# Reading an antibody interface with a Helicobacter HP0268 protein

The target, an HP0268 domain-containing protein from Helicobacter (possibly one domain of it): MDIKLAREHINQKPVKIAIKKLEEMLEAKKTDIFYCDKENSHKEITNLIEYFAKKGKHAYCREVRYGLDEGDYMYEIHIM

The starting antibody Fv: VH: EVQLVESGGGLVQPGGSLRLSCAASGFTIKYAYIHWVRQAPGKGLEWVGWIQTKDGSTDYADSVKGRFTISADTSKNTAYLQMNSLRAEDTAVYYCARGLPFFAYWGQGTLVTVSS VL: DIQMTQSPSSLSASVGDRVTITCRASQDVYDLLAWYQQKPGKAPKLLIYSADTLQSGVPSRFSGSGSGTDFTLTISSLQPEDFATYYCQQSDGSLYTFGQGTKVEIK

This is the structural model for those sequences.
Amino acid sequence: MDIKLAREHINQKPVKIAIKKLEEMLEAKKTDIFYCDKENSHKEITNLIEYFAKKGKHAYCREVRYGLDEGDYMYEIHIM
Amino acid sequence: EVQLVESGGGLVQPGGSLRLSCAASGFTIKYAYIHWVRQAPGKGLEWVGWIQTKDGSTDYADSVKGRFTISADTSKNTAYLQMNSLRAEDTAVYYCARGLPFFAYWGQGTLVTVSS
Amino acid sequence: DIQMTQSPSSLSASVGDRVTITCRASQDVYDLLAWYQQKPGKAPKLLIYSADTLQSGVPSRFSGSGSGTDFTLTISSLQPEDFATYYCQQSDGSLYTFGQGTKVEIK
Repeated sequence: MDIKLAREHINQKPVKIAIKKLEEMLEAKKTDIFYCDKENSHKEITNLIEYFAKKGKHAYCREVRYGLDEGDYMYEIHIM
Repeated sequence: EVQLVESGGGLVQPGGSLRLSCAASGFTIKYAYIHWVRQAPGKGLEWVGWIQTKDGSTDYADSVKGRFTISADTSKNTAYLQMNSLRAEDTAVYYCARGLPFFAYWGQGTLVTVSS
Repeated sequence: DIQMTQSPSSLSASVGDRVTITCRASQDVYDLLAWYQQKPGKAPKLLIYSADTLQSGVPSRFSGSGSGTDFTLTISSLQPEDFATYYCQQSDGSLYTFGQGTKVEIK
């Protein structure tokens, strides 16, 4: 199961990563917070939440805006 | 337009200190991953360290760990590289860059020369 | 630390040549690999990310391939503006590491 990381450039294709690999990357980089692209479907976000729930963790998800245009948002995910 | 602009480079003696700035425009650093990457004259690229600005998480290359500190001031939309106990081998152009897992935006660089 | 070894360190080529640059990681980095182009006096520019995905605005003569430990950047028909130094970079480990660079020069 894959998730899309937030794009860094409006014209970039978002980076797709397996949720298991994302977990490993977060541990290696010593951070609990990452950003998911706006193109993730509701199901893709739900799969992410359920993956961490099976490991006894809560994935808090909120929409954050980084600009004034309607499309200038992404999902902030905090694993607790 | 997304921009990163480094400043604060210059000539410094060994053992000295210098603070570099990375001013961001066209985006907020509040949710960004900011990296410092350096390049000694005629040499390749070397990653220095990064900050995840939301939670303050940092990490550093072994070559600078304990001497360099990365910080950010979201009210100024600026990241910083504090360099202490400078050595001749720290002479390089210092770039700031944005992105995770890859660096899509780079500043122009600022030159730091460590020499007697 | 994950070591990245590029080959060759430099090469000479003519306009129109096919150029191939390789990058080897000391351990599996999956597809967490990027290629950058750098011209003298300029910052690096992202060309390819996720091993094979072309950054927007990069000409289609550039392509990337590979996964795991062995990766390739190919320029199918070298143009005058492609004479530059190319770096690979892994982002799988706790530290980011670059290859030593490959300088592509005019023959």

Numbering is sequential along each chain. Binder residues carry VH or VL; unlabelled residues are the target's. The site spans a loop stretch from Leu5 to Val15, a helix bearing Lys21, Met25 and Lys29, the following loop, and strands bearing Ile33, Tyr35, Val64 and Glu76.

All structures and binding effects here are computed, and none is measured. Each candidate is built on and compared with the incumbent, the best design so far.

## 1. VH 52 and 54

Q: VH Gln52 hydrogen-bonds to the Ile33 backbone. VH Lys54 lies against Ile33 and pairs with Glu76, near the like-charged Arg62. Do VH p.Gln52Asn and p.Lys54Arg make the binder stick better?

A: Yes, predicted binding improves, and this becomes the incumbent. VH Arg54 keeps the lysine's contacts, while the shorter VH Asn52 adds a hydrogen bond to Thr31. That may help, although VH Asp55 and VH Ser57 lose bonds to the same loop, and neither mutation is tested alone.

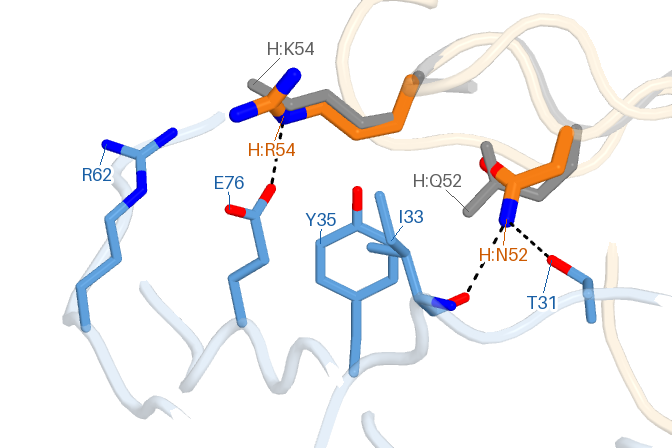
VH p.Gln52Asn and p.Lys54Arg near Thr31, Ile33 and Glu76, with old side chains gray, new ones orange and target residues blue. Only one of the repeated predictions is pictured each time, with dashes for its possible hydrogen bonds; the discussion ignores those that don't recur across predictions.

## 2. VH 33 and 99, VL 50

Q: VH Tyr33 bonds to the Ile33 backbone and rests on Tyr35; VH Gly99 grazes Glu8, and VL Ser50 grazes Val15. Do VH p.Tyr33Ser, VH p.Gly99Arg and VL p.Ser50Val weaken the interaction?

A: Yes, the prediction is far weaker, with no reliable pose. Serine probably cannot match tyrosine's reach, and arginine may crowd the glycine's space.

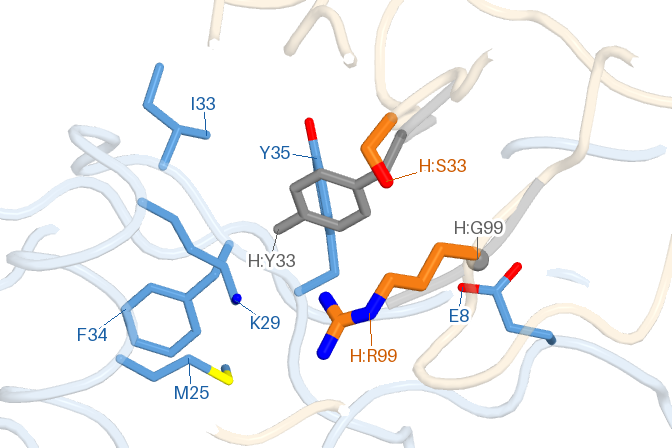
VH p.Tyr33Ser and p.Gly99Arg laid onto the incumbent's pose, near Glu8, Ile33 and Tyr35.

## 3. VH 100, VL 55

Q: VH Leu100 leans on Lys29, and VL Gln55 touches and hydrogen-bonds to Gln12. Do VH p.Leu100Lys and VL p.Gln55Leu hurt binding?

A: Yes, predicted binding suffers badly, and the pose is uncertain. Lysine would bring positive charge beside Lys29, while leucine's side chain cannot hydrogen-bond to Gln12.

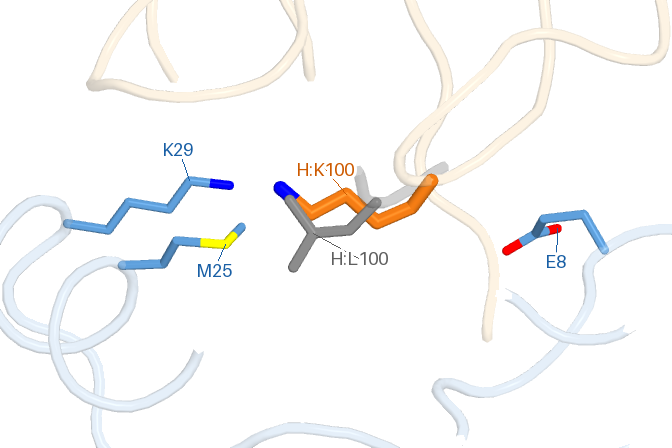
VH p.Leu100Lys near Glu8, Met25 and Lys29.

## 4. VH 98 and 99

Q: VH Arg98 holds Glu8 by a salt bridge and a bond to its backbone, while VH Gly99 only brushes it. How do VH p.Arg98Phe and p.Gly99Asn alter recognition?

A: Modelled recognition worsens sharply, leaving no trustworthy pose. Phenylalanine cannot supply arginine's polar contacts, though replacing the flexible glycine could also matter.

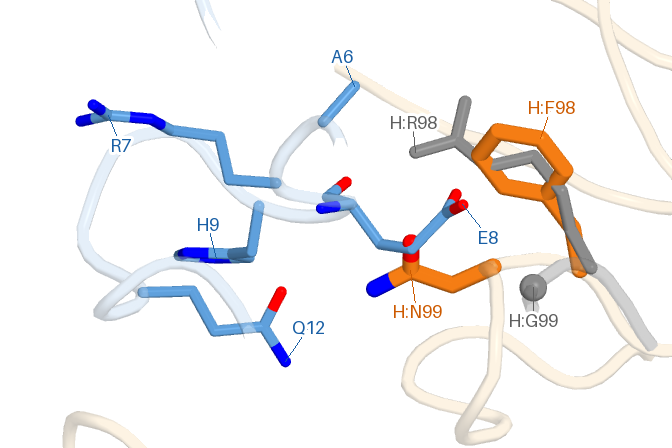
VH p.Arg98Phe and p.Gly99Asn laid onto the incumbent's pose, near Glu8 and His9.

## 5. VH 27, 31 and 55

Q: VH Phe27 skims Tyr66, VH Tyr31 covers Tyr35, Val64 and Met74, and VH Asp55 touches Ile33. Would an order with VH p.Phe27Leu, p.Tyr31Arg and p.Asp55Glu bind better or worse?

A: Far worse in the prediction, which finds no convincing pose. Putting arginine on a largely hydrophobic patch is a plausible cause, but it is not isolated.

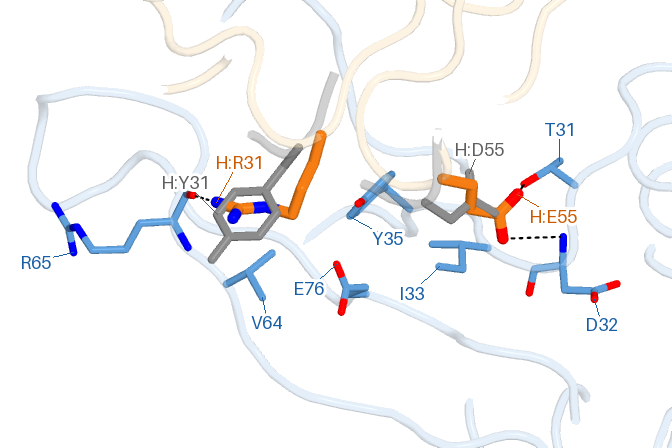
VH p.Tyr31Arg and p.Asp55Glu near Ile33, Tyr35 and Val64.

## 6. VL 53, 93 and 96

Q: VL Thr53 touches Lys13. VL Gly93 bonds to Lys29 through its backbone, and VL Tyr96 lies against that lysine. Do VL p.Thr53Trp, p.Gly93Gln and p.Tyr96Gln make the binder stick better?

A: No, predicted binding is much worse. VL Trp53 spreads across Lys13, Pro14 and Val15, and VL Gln93 keeps the backbone bond. However, VL Gln96 hardly reaches Lys29, whose backbone partner VL Ser91 gives way to VL Ser94. Disturbing the lysine's surroundings may outweigh the added surface.

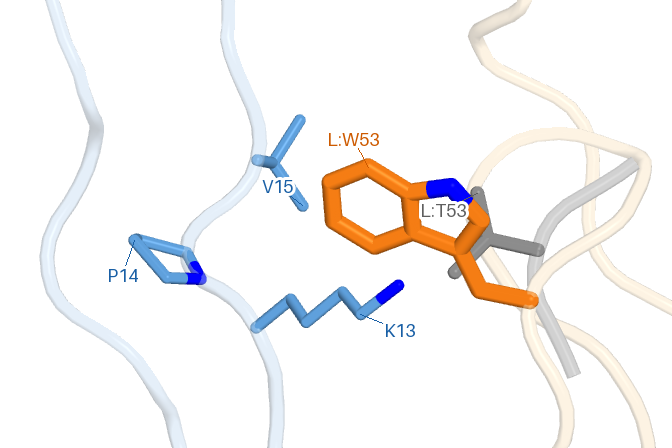
VL p.Thr53Trp near Lys13, Pro14 and Val15.

## 7. VH 52 and 100

Q: VH Asn52 bonds to Thr31 and the Ile33 backbone; VH Leu100 rests on Lys29. Do VH p.Asn52Asp and p.Leu100Gly weaken the interaction?

A: Yes, the modelled interaction weakens greatly, and no pose is dependable. Aspartate lacks asparagine's side-chain hydrogen-bond donor, and glycine removes the nonpolar bulk. Either could be responsible.

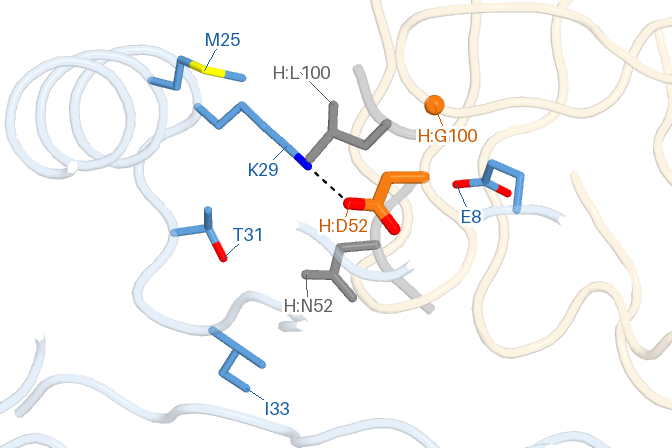
VH p.Asn52Asp and p.Leu100Gly near Lys29, Thr31 and Ile33.

## 8. VL 50 and 92

Q: VL Ser50 just reaches Val15, and VL Asp92 forms a salt bridge with Lys21. Do VL p.Ser50Val and p.Asp92Gly hurt binding?

A: Yes, predicted binding falls steeply. VL Val50 settles against Val15, but VH Phe102 loses its contact there, and VL Gly92 scarcely meets Lys21. The candidate seems to swap one hydrophobic contact for another while surrendering a charge pair.

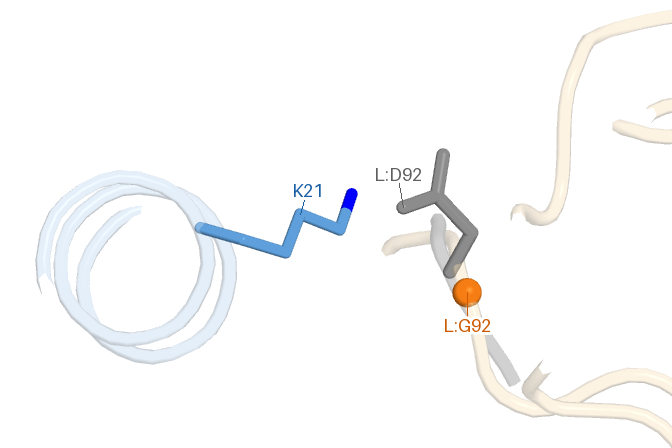
VL p.Asp92Gly near Lys21.

## 9. VH 100, VL 94

Q: VH Leu100 contacts Lys29, and VL Ser94 contacts Ala28. How do VH p.Leu100Phe and VL p.Ser94Asp alter recognition?

A: Predicted recognition improves, and both mutations enter the incumbent. VH Phe100 reaches Leu5 and Met25 as well as Lys29, and its backbone bonds to Glu8. VL Asp94 stays on Ala28, VL Leu32 gains Met25, and VH Asp55 regains Thr31. The ring plausibly fills a nonpolar space, though the aspartate may also suit this lysine-rich region.

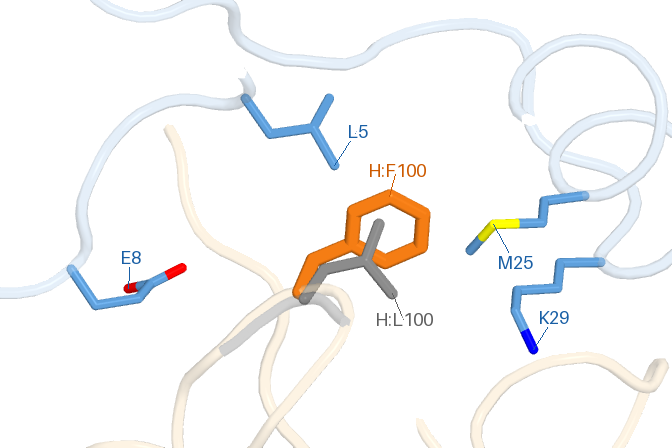
VH p.Leu100Phe near Leu5, Glu8, Met25 and Lys29.

## 10. VH 100, VL 94

Q: VH Phe100 sits among Leu5, Met25 and Lys29, with VL Asp94 on Ala28. Would an order with VH p.Phe100Tyr and VL p.Asp94Asn bind better or worse?

A: Much worse, by prediction. VH Tyr100 loses Met25 but keeps the other contacts, and VL Asn94 still touches Ala28. The hydroxyl may fit poorly among nonpolar groups, but these modest changes do not fully explain the drop.

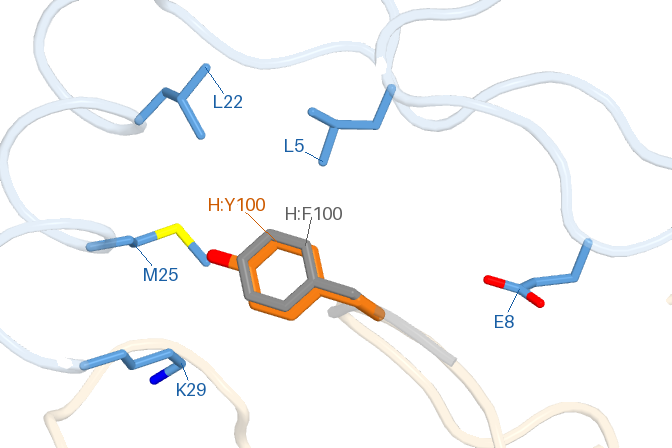
VH p.Phe100Tyr near Leu5, Leu22, Met25 and Lys29.

## 11. VH 54 and 100

Q: VH Arg54 touches Ile33 and pairs with Glu76; VH Phe100 contacts Leu5, Met25 and Lys29. Do VH p.Arg54Lys and p.Phe100Arg make the binder stick better?

A: No, predicted binding is far poorer, without a credible pose. VH Lys54 paired with Glu76 in the starting design, so suspicion falls mainly on a positive charge at VH 100, beside Lys29.

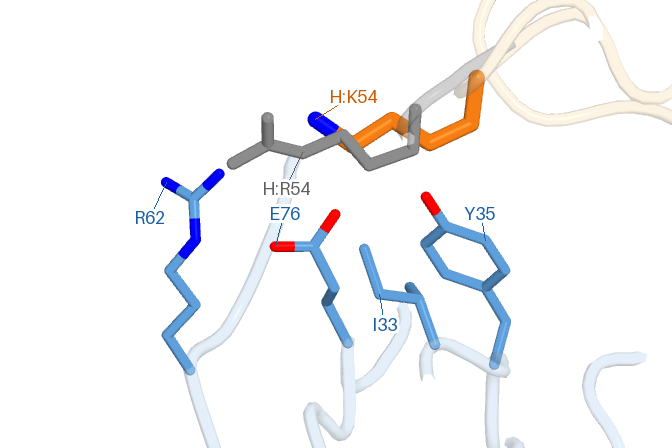
VH p.Arg54Lys near Ile33, Arg62 and Glu76.

## 12. VH 100, VL 32

Q: VH Phe100 and VL Leu32 share Met25, and the leucine also touches Lys21. Do VH p.Phe100Val and VL p.Leu32Thr weaken the interaction?

A: Yes, it is computed to be far weaker, and the pose is unresolved. Both replacements are short and branched near the backbone, so they may leave Met25 uncovered.

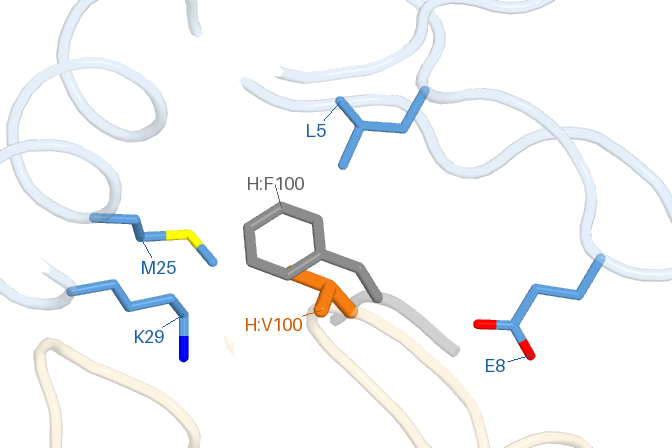
VH p.Phe100Val near Leu5, Met25 and Lys29.

## 13. VH 31 and 55, VL 53

Q: VH Tyr31 covers Tyr35, Val64 and Met74. VH Asp55 bonds to Thr31 and touches Ile33, while VL Thr53 meets Lys13. Do VH p.Tyr31Gln, VH p.Asp55Asn and VL p.Thr53Asp hurt binding?

A: Yes, predicted binding drops heavily. VH Gln31 loses Met74, VH Asn55 shifts its bond to Asp32, and VL Asp53 forms a salt bridge with Lys13. That bridge apparently cannot offset the losses, perhaps chiefly the aromatic ring.

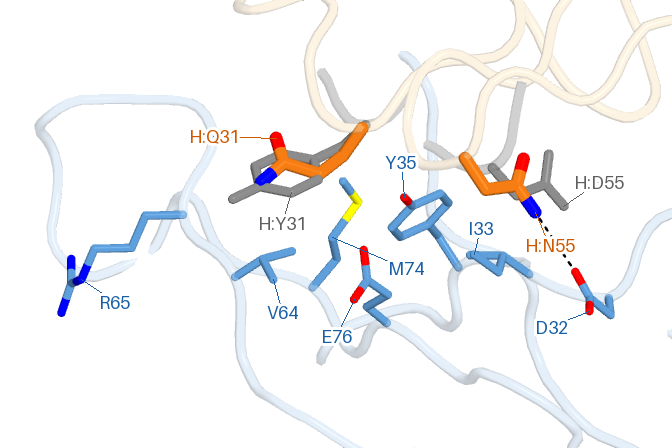
VH p.Tyr31Gln and p.Asp55Asn near Asp32, Tyr35, Val64 and Met74.

## 14. VH 55 and 101, VL 55

Q: VH Asp55 contacts Thr31 and Ile33, VH Pro101 rests on Leu5 and Val15, and VL Gln55 bonds to Gln12. How do VH p.Asp55Glu, VH p.Pro101Leu and VL p.Gln55Glu alter recognition?

A: Modelled recognition improves, making this the incumbent. The longer VH Glu55 adds a bond to the Asp32 backbone despite their like charges. VH Leu101 keeps Leu5 and trades Val15 for Met25, while VH Phe100 lets go of Met25 and Glu8. VL Glu55 bonds to both His9 and Gln12, and VH Asp59 now pairs with Lys30. Credit cannot be divided, but VH Glu55 looks less likely to have sunk candidate 5.

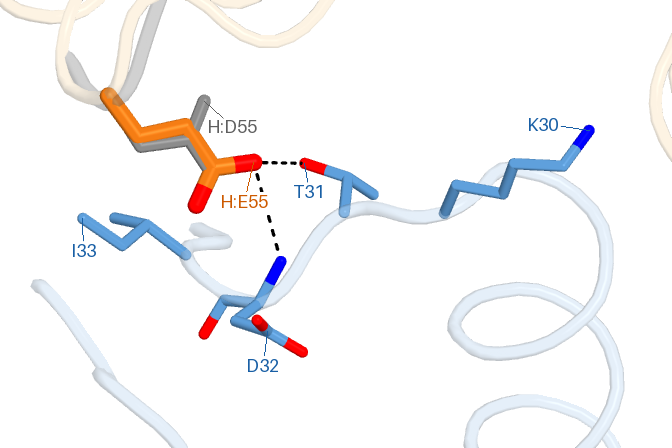
VH p.Asp55Glu near Lys30, Thr31, Asp32 and Ile33.

## 15. VL 30 and 94

Q: VL Tyr30 lies against Lys21, and VL Asp94 against Ala28. Would an order with VL p.Tyr30Glu and p.Asp94Val bind better or worse?

A: Neither; predicted binding is about the same, so the incumbent stays. VL Glu30 adds a salt bridge with Lys21, and VL Val94 keeps Ala28. Meanwhile VH Asp59 loses Lys30 and VH Phe100 loses Lys29, so gains and losses may cancel.

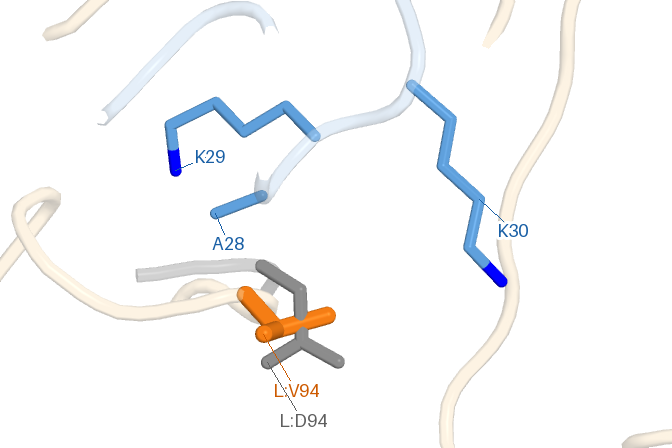
VL p.Asp94Val near Ala28, Lys29 and Lys30.

## 16. VL 32, 55 and 94

Q: VL Leu32 touches Met25, VL Glu55 bonds to His9 and Gln12, and VL Asp94 meets Ala28. Do VL p.Leu32Asp, p.Glu55Gln and p.Asp94Ile make the binder stick better?

A: No, predicted binding is worse. VL Asp32 only skirts Lys21 and Met25, VL Gln55 loses His9, and VL Ile94 keeps Ala28. VH Phe100 regains Met25 and Glu8, but the Lys30 salt bridge and some packing on Glu8 disappear. The cost is probably shared.

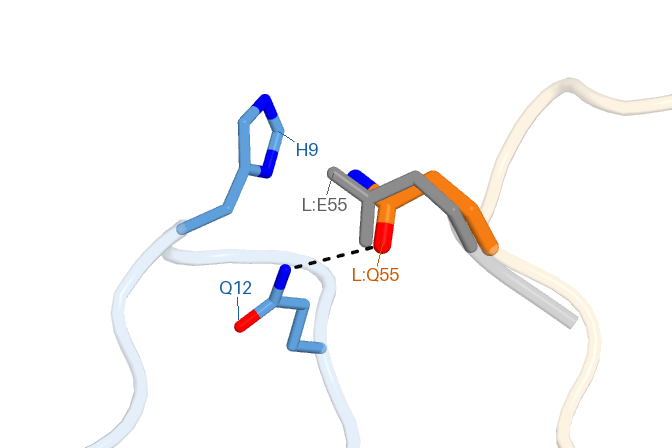
VL p.Glu55Gln near His9 and Gln12.

## What the target wants

Candidate 14 is the overall best, with a confidently modelled interface and far better predicted binding than the start. It carries VH p.Gln52Asn, p.Lys54Arg, p.Asp55Glu, p.Leu100Phe and p.Pro101Leu, plus VL p.Gln55Glu and p.Ser94Asp.

Its sequence: VH: EVQLVESGGGLVQPGGSLRLSCAASGFTIKYAYIHWVRQAPGKGLEWVGWINTREGSTDYADSVKGRFTISADTSKNTAYLQMNSLRAEDTAVYYCARGFLFFAYWGQGTLVTVSS VL: DIQMTQSPSSLSASVGDRVTITCRASQDVYDLLAWYQQKPGKAPKLLIYSADTLESGVPSRFSGSGSGTDFTLTISSLQPEDFATYYCQQSDGDLYTFGQGTKVEIK

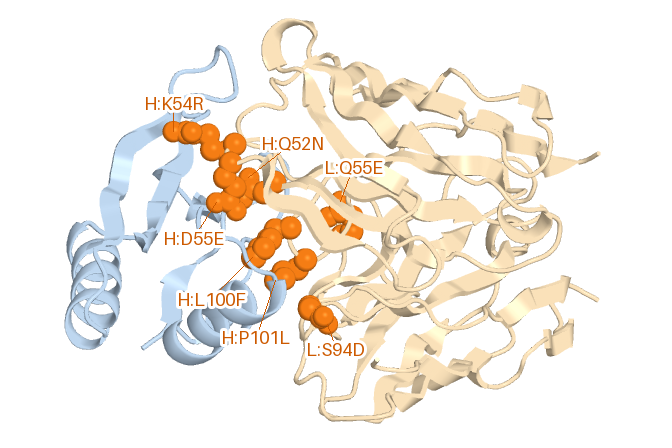
The final complex, with the target pale blue, the binder pale orange and side chains that differ from the start as orange spheres.

Because mutations always come in groups, single-position lessons are inferences. The predictions favor sizeable nonpolar side chains around Leu5, Val15 and Met25: VH Phe100, VH Leu101, VH Phe102 and VL Leu32. They favor tyrosines at VH 31 and 33 against the strands, and at VL 96 against Lys29.

Around these, they favor matched charges: VH Arg98 with Glu8, VH Arg54 with Glu76, VH Asp59 with Lys30, and VL Asp92 with Lys21. Hydrogen-bonding side chains suit the loops, with VH Asn52 and VH Glu55 at Thr31 to Ile33, and VL Glu55 at His9 and Gln12. VL 30 and 94 appear more tolerant.

The predictions argue against small, positive or hydroxyl-bearing residues at VH 100, polar ones at VL 32, and giving up an established aromatic contact or salt bridge at the heart of the site for a new contact elsewhere.